# Minibinder Mutations Against an OmpH Family Outer Membrane Protein

The target is an OmpH family outer membrane protein from Gammaproteobacteria.

Target sequence: MTMRMAVAVILLGLTSLAHAEMKVGVIDLAQLLREAPQARALRESLEADLEQRKRMLAREETAFTQKQEDFDRNVQTLSPERREQMERELLAAQRELIRKRRQFEEELQARRMEGLREIDRNVSRVIRDLAEREGFDLILSEGVLYASQRMDITARVIQELQGKAR

Starting design, a minibinder: MKEEDYKELFDELSEFAKDHPEDWKKFKDGLKKGDNSWDIMRAIKEMTDKDDDLKDFINYLLKKSKGNRMLVLFAILFFIEFQDD

Every structure and binding effect described here is computed; nothing has been measured.

## Ser37→Arg + Glu81→Trp

Starting from the first working design, what happens when Ser37, on helix 3, and Glu81, on helix 5, change together?

Prediction: the variant is disfavored by the calculation, so the working design stays as it is. Ser37 hydrogen-bonds to the target's Asp28 through both backbone and side chain, and its side chain also reaches the backbone of Leu29 and Ala30. Glu81 packs on Arg34 and forms a salt bridge with Arg43. The variant's own pose is too uncertain to read. Plausibly, uncharged Trp81 costs the pairing with Arg43.

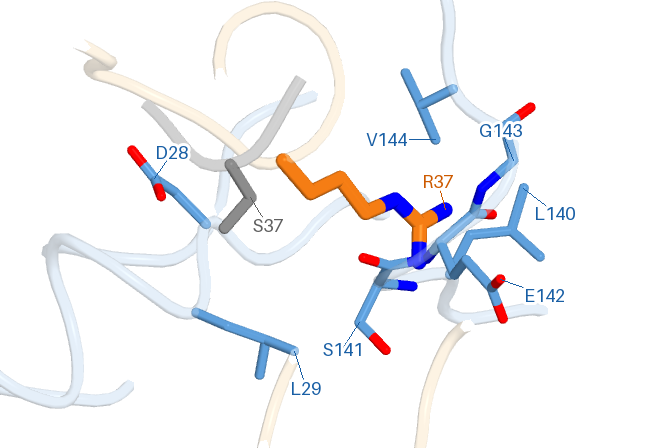
Ser37→Arg near the target's Asp28, Glu142 and Val144, with the old side chain gray, the new one orange and the target's residues blue. Throughout, dashed lines are the polar contacts of just the one model drawn; the description keeps to bonds found in a majority of the models.

## Glu3→Ile + Phe82→Trp

How does the working design respond to a new residue near each end, Ile3 on helix 1 and Trp82 on helix 5?

Prediction: this variant is less likely to bind, by the model, and is not kept. Glu3 packs on the target's Met113 and Arg117 and forms a salt bridge with Arg117. Phe82 packs on Ala39, Leu42, Arg43 and Leu46, while its backbone hydrogen-bonds to Arg112. No reliable new contacts can be listed. One likely cost is charge: Ile3 cannot pair with Arg117.

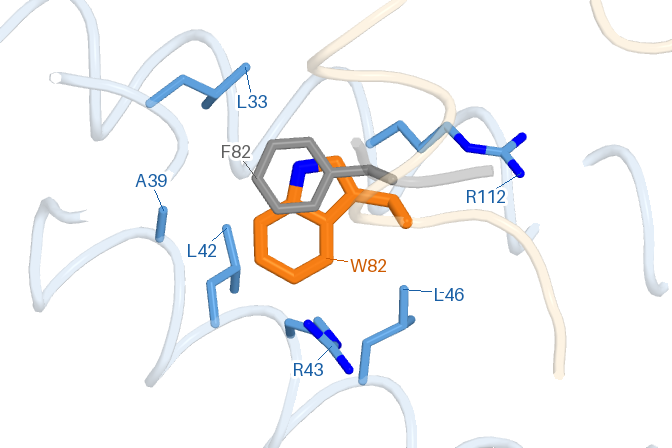
Phe82→Trp beside the target's Leu33, Ala39, Leu42, Arg43, Leu46 and Arg112.

## Phe10→Tyr + Phe79→Glu

Does the working design gain from Tyr10 on helix 1 and Glu79 on helix 5?

Prediction: it is expected to be a weaker binder with them, and neither is carried forward. Phe10 packs on the target's Gln109, Met113 and Leu116; Tyr10 keeps Gln109 and adds Arg112, but loses the other two. Phe79 packs on Arg112, whereas Glu79 makes no lasting contact. Perhaps tyrosine's polar hydroxyl suits the greasy Met113 and Leu116 less well.

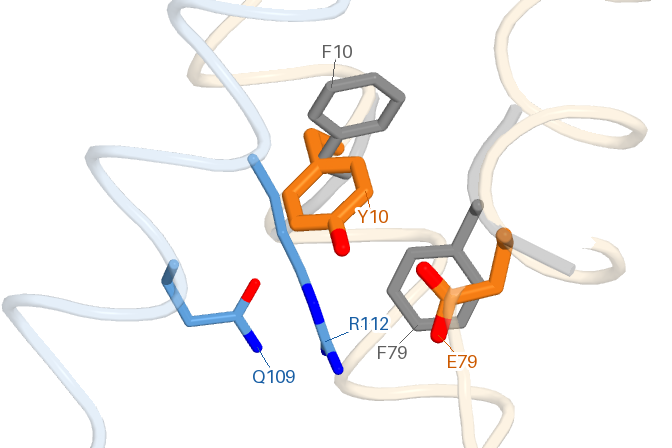
Phe10→Tyr and Phe79→Glu near the target's Gln109 and Arg112.

## Ser37→Thr + Phe74→Val + Phe82→Glu

What if Ser37 becomes Thr while two helix 5 phenylalanines, 74 and 82, become Val and Glu?

Prediction: the calculation disfavors the trio, and the working design is unchanged. Ser37 supplies the hydrogen bonds to the target's Asp28, Leu29 and Ala30, Phe74 packs on Leu29, Leu33 and Leu116, and Phe82 sits against Ala39, Leu42, Arg43 and Leu46. The replacements have no dependable placement. A charged Glu82 is probably a poor match for so many greasy neighbors, even with Arg43 nearby.

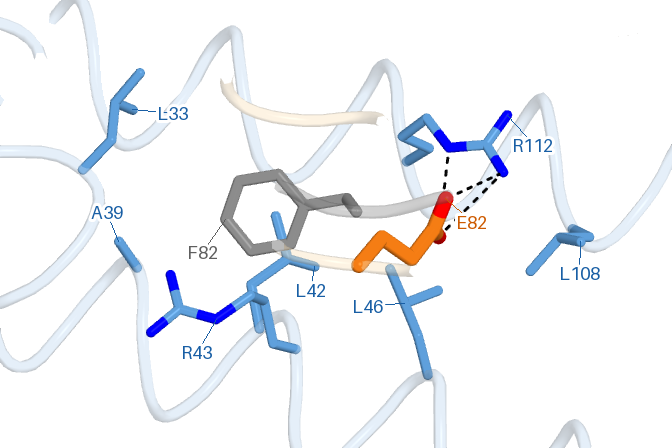
Phe82→Glu among the target's Leu33, Ala39, Leu42, Arg43, Leu46, Leu108 and Arg112.

## Ser37→Asn + Trp38→Tyr + Phe74→Tyr

Can Asn37 and Tyr38, side by side on helix 3, work together with Tyr74 on helix 5?

Prediction: less likely to bind, by the model, so all three are dropped. In the working design, Trp38 packs on the target's Val26, Asp28 and Val144, next to the hydrogen bonds of Ser37; Phe74 covers Leu29, Leu33 and Leu116. The variant's contacts cannot be trusted. Tyrosine is smaller than tryptophan, so Tyr38 may cover less of this surface.

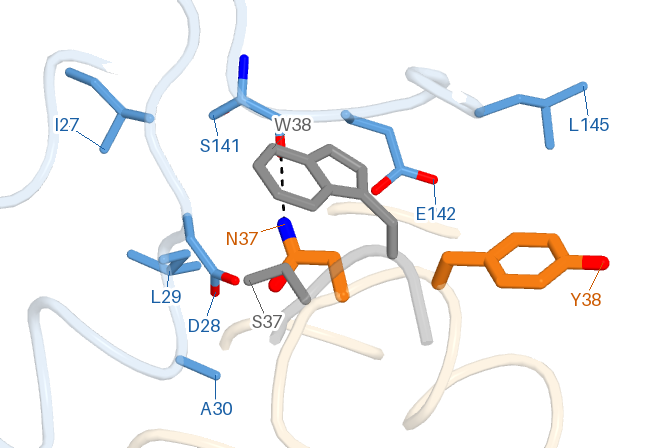
Ser37→Asn and Trp38→Tyr near the target's Ile27, Asp28, Leu29, Ala30 and Leu145.

## Phe10→Ile + Asp11→Tyr

What do two neighboring mutations on helix 1, Ile10 and Tyr11, do to the working design?

Prediction: almost nothing; the calculation neither favors nor disfavors the pair, and the working design is kept. Ile10 holds on to the target's Met113 but loses Gln109 and Leu116. Tyr11 has no lasting contact, so Asp11's hydrogen bond to Gln109 disappears. Elsewhere, Leu77 gains packing on Leu29, while Glu3 loses Met113. The contacts do not explain why the balance comes out level.

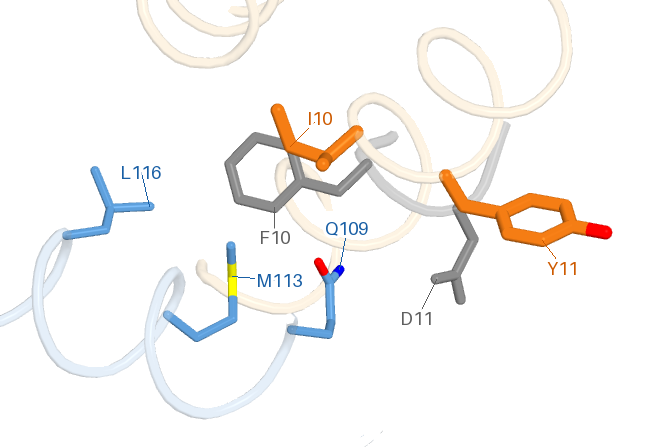
Phe10→Ile and Asp11→Tyr near the target's Gln109, Met113 and Leu116.

## Asn36→Gln + Phe74→Leu

Would a longer loop residue, Gln36, and a non-aromatic one on helix 5, Leu74, help?

Prediction: the variant is expected to be a weaker binder and is set aside. Asn36 is only marginally close to the target's Asp28 and Ala30; Gln36 packs on Asp28. Leu74 keeps Leu33 and Leu116 but gives up Leu29. Phe10 gains Arg112, yet Met70 no longer packs on Glu142. Leucine's smaller size may leave the surface near position 74 less well covered.

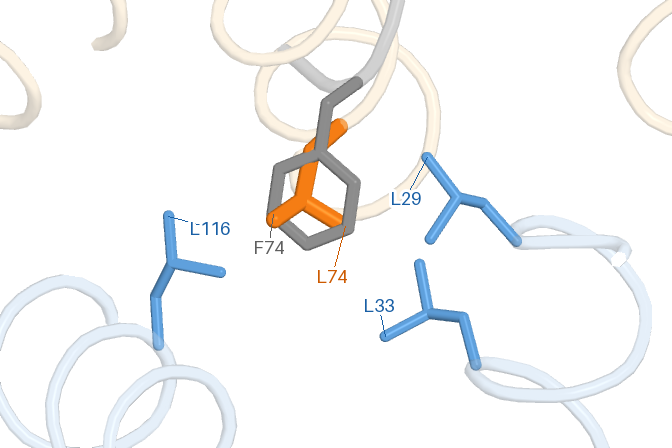
Phe74→Leu beside the target's Leu29, Leu33 and Leu116.

## Leu77→Phe + Phe78→Met

How does the working design tolerate new side chains at two adjacent helix 5 positions, Phe77 and Met78?

Prediction: badly; this variant is strongly disfavored by the calculation and goes no further. Leu77 packs on the target's Ala30, and Phe78 on Leu33, Leu42, Arg112 and Leu116. Where the new side chains settle is unclear. Phe77 may simply be too bulky for its place, but the two mutations are not separated.

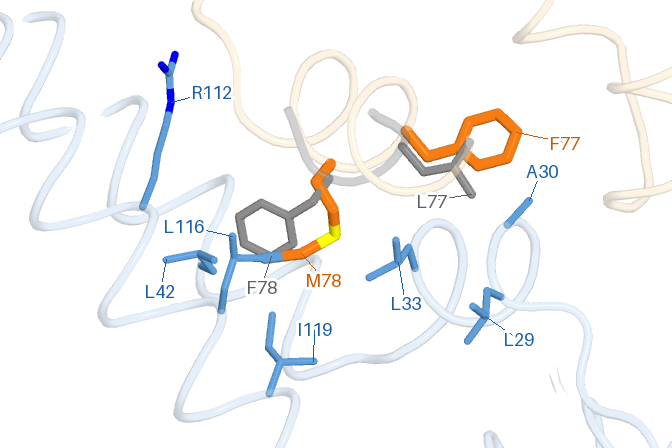
Leu77→Phe and Phe78→Met near the target's Ala30, Leu33, Leu42, Arg112 and Leu116.

## Tyr6→Glu + Asp35→Gly + Asp84→Ser

What follows from Glu6 on helix 1, Gly35 in a loop and Ser84 near the chain's end?

Prediction: the model makes this variant much less likely to bind, and the working design stands. Tyr6 packs on the target's Met113 and Leu116, Asp35's backbone hydrogen-bonds to Arg34, and Asp84 lies only loosely near Lys54, Phe104, Leu108 and Arg112. The altered interface is not resolved with confidence. A likely problem is the charge of Glu6 facing greasy Met113 and Leu116.

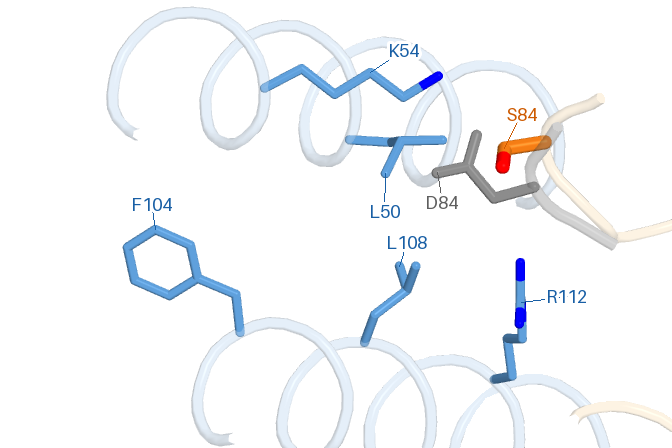
Asp84→Ser near the target's Leu50, Lys54, Phe104, Leu108 and Arg112.

## Ser14→Leu

What does one mutation on helix 1, tested alone, do to the working design?

Prediction: the variant is expected to be a stronger binder, and Leu14 joins the working design. Neither Ser14 nor Leu14 has a lasting contact with the target here. Gln83 gains packing on the target's Arg112, but Asp11 loses its hydrogen bond to Gln109 and Met70's backbone loses one to Glu142. These contacts do not explain the gain, though it does belong to this single mutation.

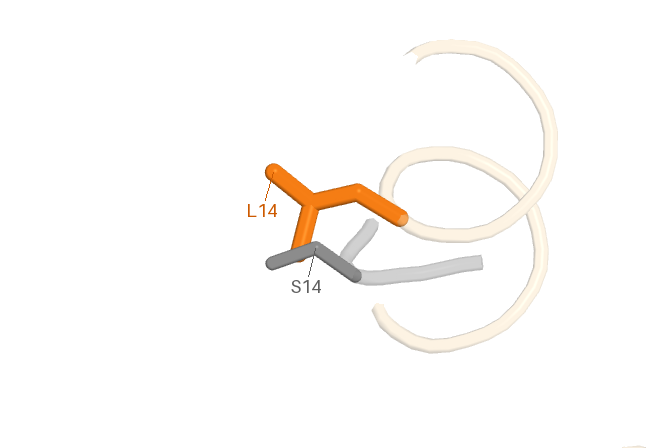
Ser14→Leu, with no target residue close enough to be drawn.

## Asp49→Glu + Phe74→Lys + Asp84→Pro

With Leu14 in place, how do Glu49 on helix 3, Lys74 on helix 5 and Pro84 near the chain's end perform together?

Prediction: the trio is disfavored by the calculation, and the working design keeps only Leu14. Lys74 retains packing on the target's Leu29 and gains a salt bridge with Asp120, but leaves Leu33 and Leu116. Pro84 packs on Leu50 and Leu108; residue 49 touches nothing before or after. Gln83 loses Arg112. With several contacts gained, the contacts alone do not account for the result.

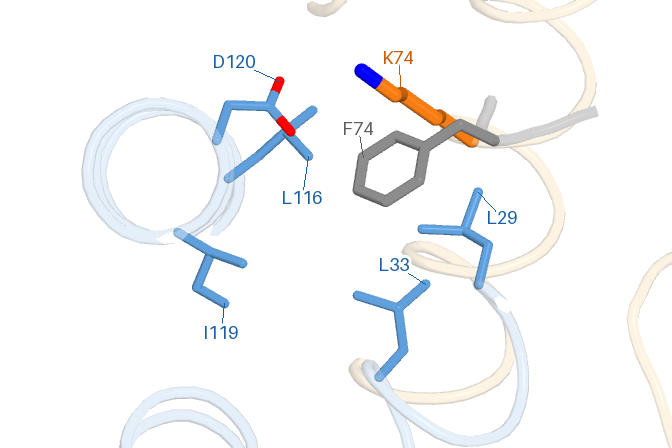
Phe74→Lys near the target's Leu29, Leu33, Leu116, Ile119 and Asp120.

## Gly34→Gln + Gln83→Gly

What if two loop positions trade residue types, with Gln now at 34 and Gly at 83?

Prediction: this variant is more likely to bind, by the model, and both mutations join Leu14 in the working design. Gln34 does not touch the target, and Gly83 is only marginally near Arg112, where Gln83 had packed. Phe10 shifts from Met113 and Leu116 to Gln109 and Arg112, and Lys7 gains Met113. The cause is unclear, and neither mutation can be credited alone.

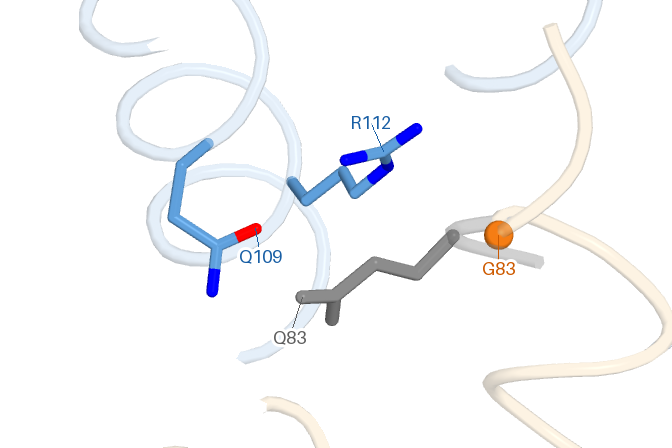
Gln83→Gly near the target's Gln109 and Arg112.

## Phe10→Met + Phe74→Lys + Glu81→Gln

Can the updated design take Met10, Lys74 and Gln81 at once?

Prediction: it is expected to be a far weaker binder with them, so none is kept. Met10's backbone hydrogen-bonds to the target's Gln109, and its side chain packs on Arg112 and Met113. Lys74 touches only Leu29, without the salt bridge to Asp120. Gln81 hydrogen-bonds to Arg43 where Glu81 had a salt bridge. Losing that negative charge may matter, despite Lys18's new salt bridge with Glu105.

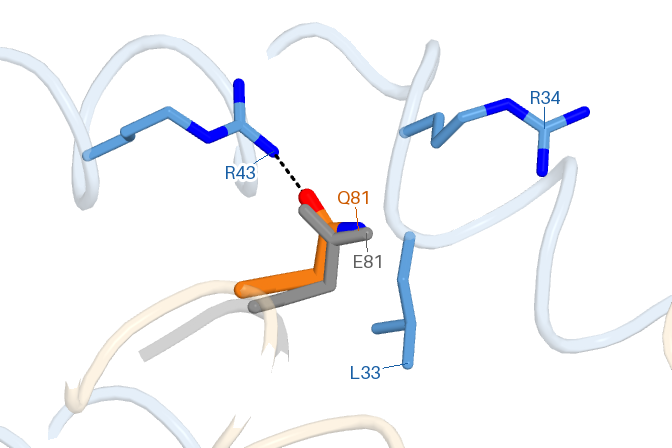
Glu81→Gln near the target's Leu33, Arg34 and Arg43.

## Phe10→Met + Trp38→Tyr + Glu81→Gln

And if Met10 and Gln81 are combined with Tyr38 instead?

Prediction: again strongly disfavored by the calculation, leaving the working design untouched. Tyr38 keeps the target's Val144 and adds Leu145, but loses Val26 and Asp28. Met10 packs on Met113 with a backbone hydrogen bond to Gln109, and Gln81 replaces the salt bridge to Arg43 with a hydrogen bond. Tyrosine's smaller size may contribute, though the shares cannot be separated.

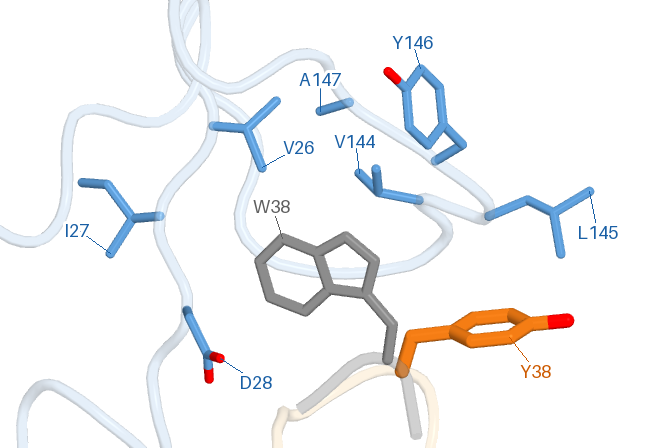
Trp38→Tyr near the target's Val26, Asp28, Val144 and Leu145.

## Met70→Ala + Phe74→Lys + Asp84→Pro

How does the working design respond to Ala70 and Lys74 on helix 5, plus Pro84?

Prediction: favored by the calculation, and all three are carried forward. Ala70 still packs on the target's Glu142. Lys74 trades Leu33 and Leu116 for Leu29 and a salt bridge with Asp120. Pro84 stays only marginally near Arg112. Phe10 regains Met113 and Leu116, while Arg69 loses its salt bridge with Glu142. Opposite charges at Lys74 and Asp120 may help, but the same pair also appears in a disfavored variant, so the surroundings seem to matter.

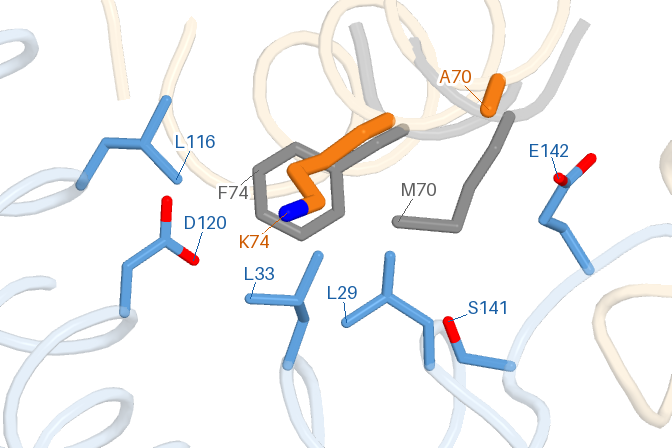
Met70→Ala and Phe74→Lys near the target's Leu29, Leu33, Leu116, Asp120 and Glu142.

## Leu14→Val + Glu81→Asn

Does trimming Leu14 to Val, with Asn at 81, improve the working design?

Prediction: no; the variant is less likely to bind, by the model, and is rejected. Leu14 now packs on the target's Gln109, which Val14 only just approaches. Asn81 packs on Leu33 but loses the salt bridge with Arg43. Asp11 regains a hydrogen bond to Gln109. Neutral Asn81 cannot replace Glu81's charge, a plausible part of the cost.

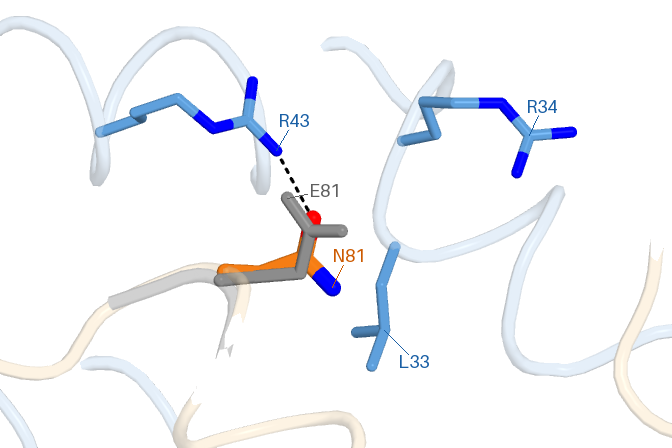
Glu81→Asn near the target's Leu33, Arg34 and Arg43.

## The final design

The overall best is the last working design, with Leu14, Gln34, Ala70, Lys74, Gly83 and Pro84. It is expected to be a much stronger binder than the starting design.

Final design: MKEEDYKELFDELLEFAKDHPEDWKKFKDGLKKQDNSWDIMRAIKEMTDKDDDLKDFINYLLKKSKGNRALVLKAILFFIEFGPD

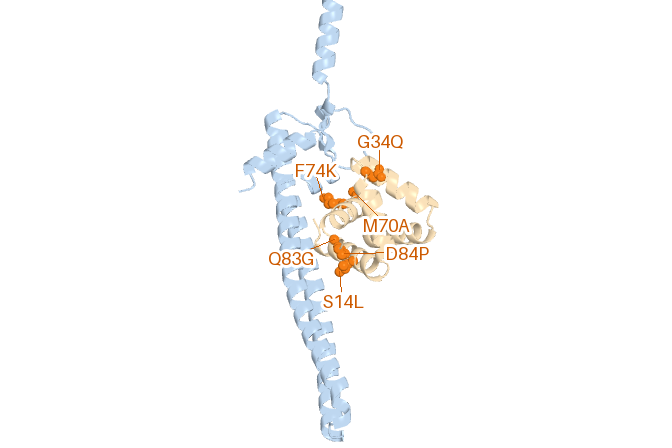
The whole final complex, target pale blue and binder pale orange, with the side chains that differ from the start shown as orange spheres.

## What this target wants from a binder

The predictions favor a greasy, largely aromatic core: Tyr6, Phe10, Phe78 and Phe82 against the target's Leu33, Leu42, Met113 and Leu116. Glu at 6 or 82, Trp at 82 and Met at 78 appear only in disfavored variants. Position 10 is less strict, since Ile comes out level in its one pairing.

Around that core, the predictions favor matched charges: Glu3 with Arg117, Glu81 with Arg43 and Lys18 with Glu105. Every replacement of Glu81 accompanies a loss. Lys74 can pair with Asp120, but its value depends on the rest of the design.

At the edge, small Ser37 hydrogen-bonds around Asp28, and broad Trp38 covers Val26 and Val144; no substitute tried at either is favored. Leu14 is the one gain tied to a single mutation. The other lessons come from combined mutations, so they are leads rather than rules. The safest course is to avoid uncharged residues at 81, charge inside the greasy core, and changes to Ser37 or Trp38.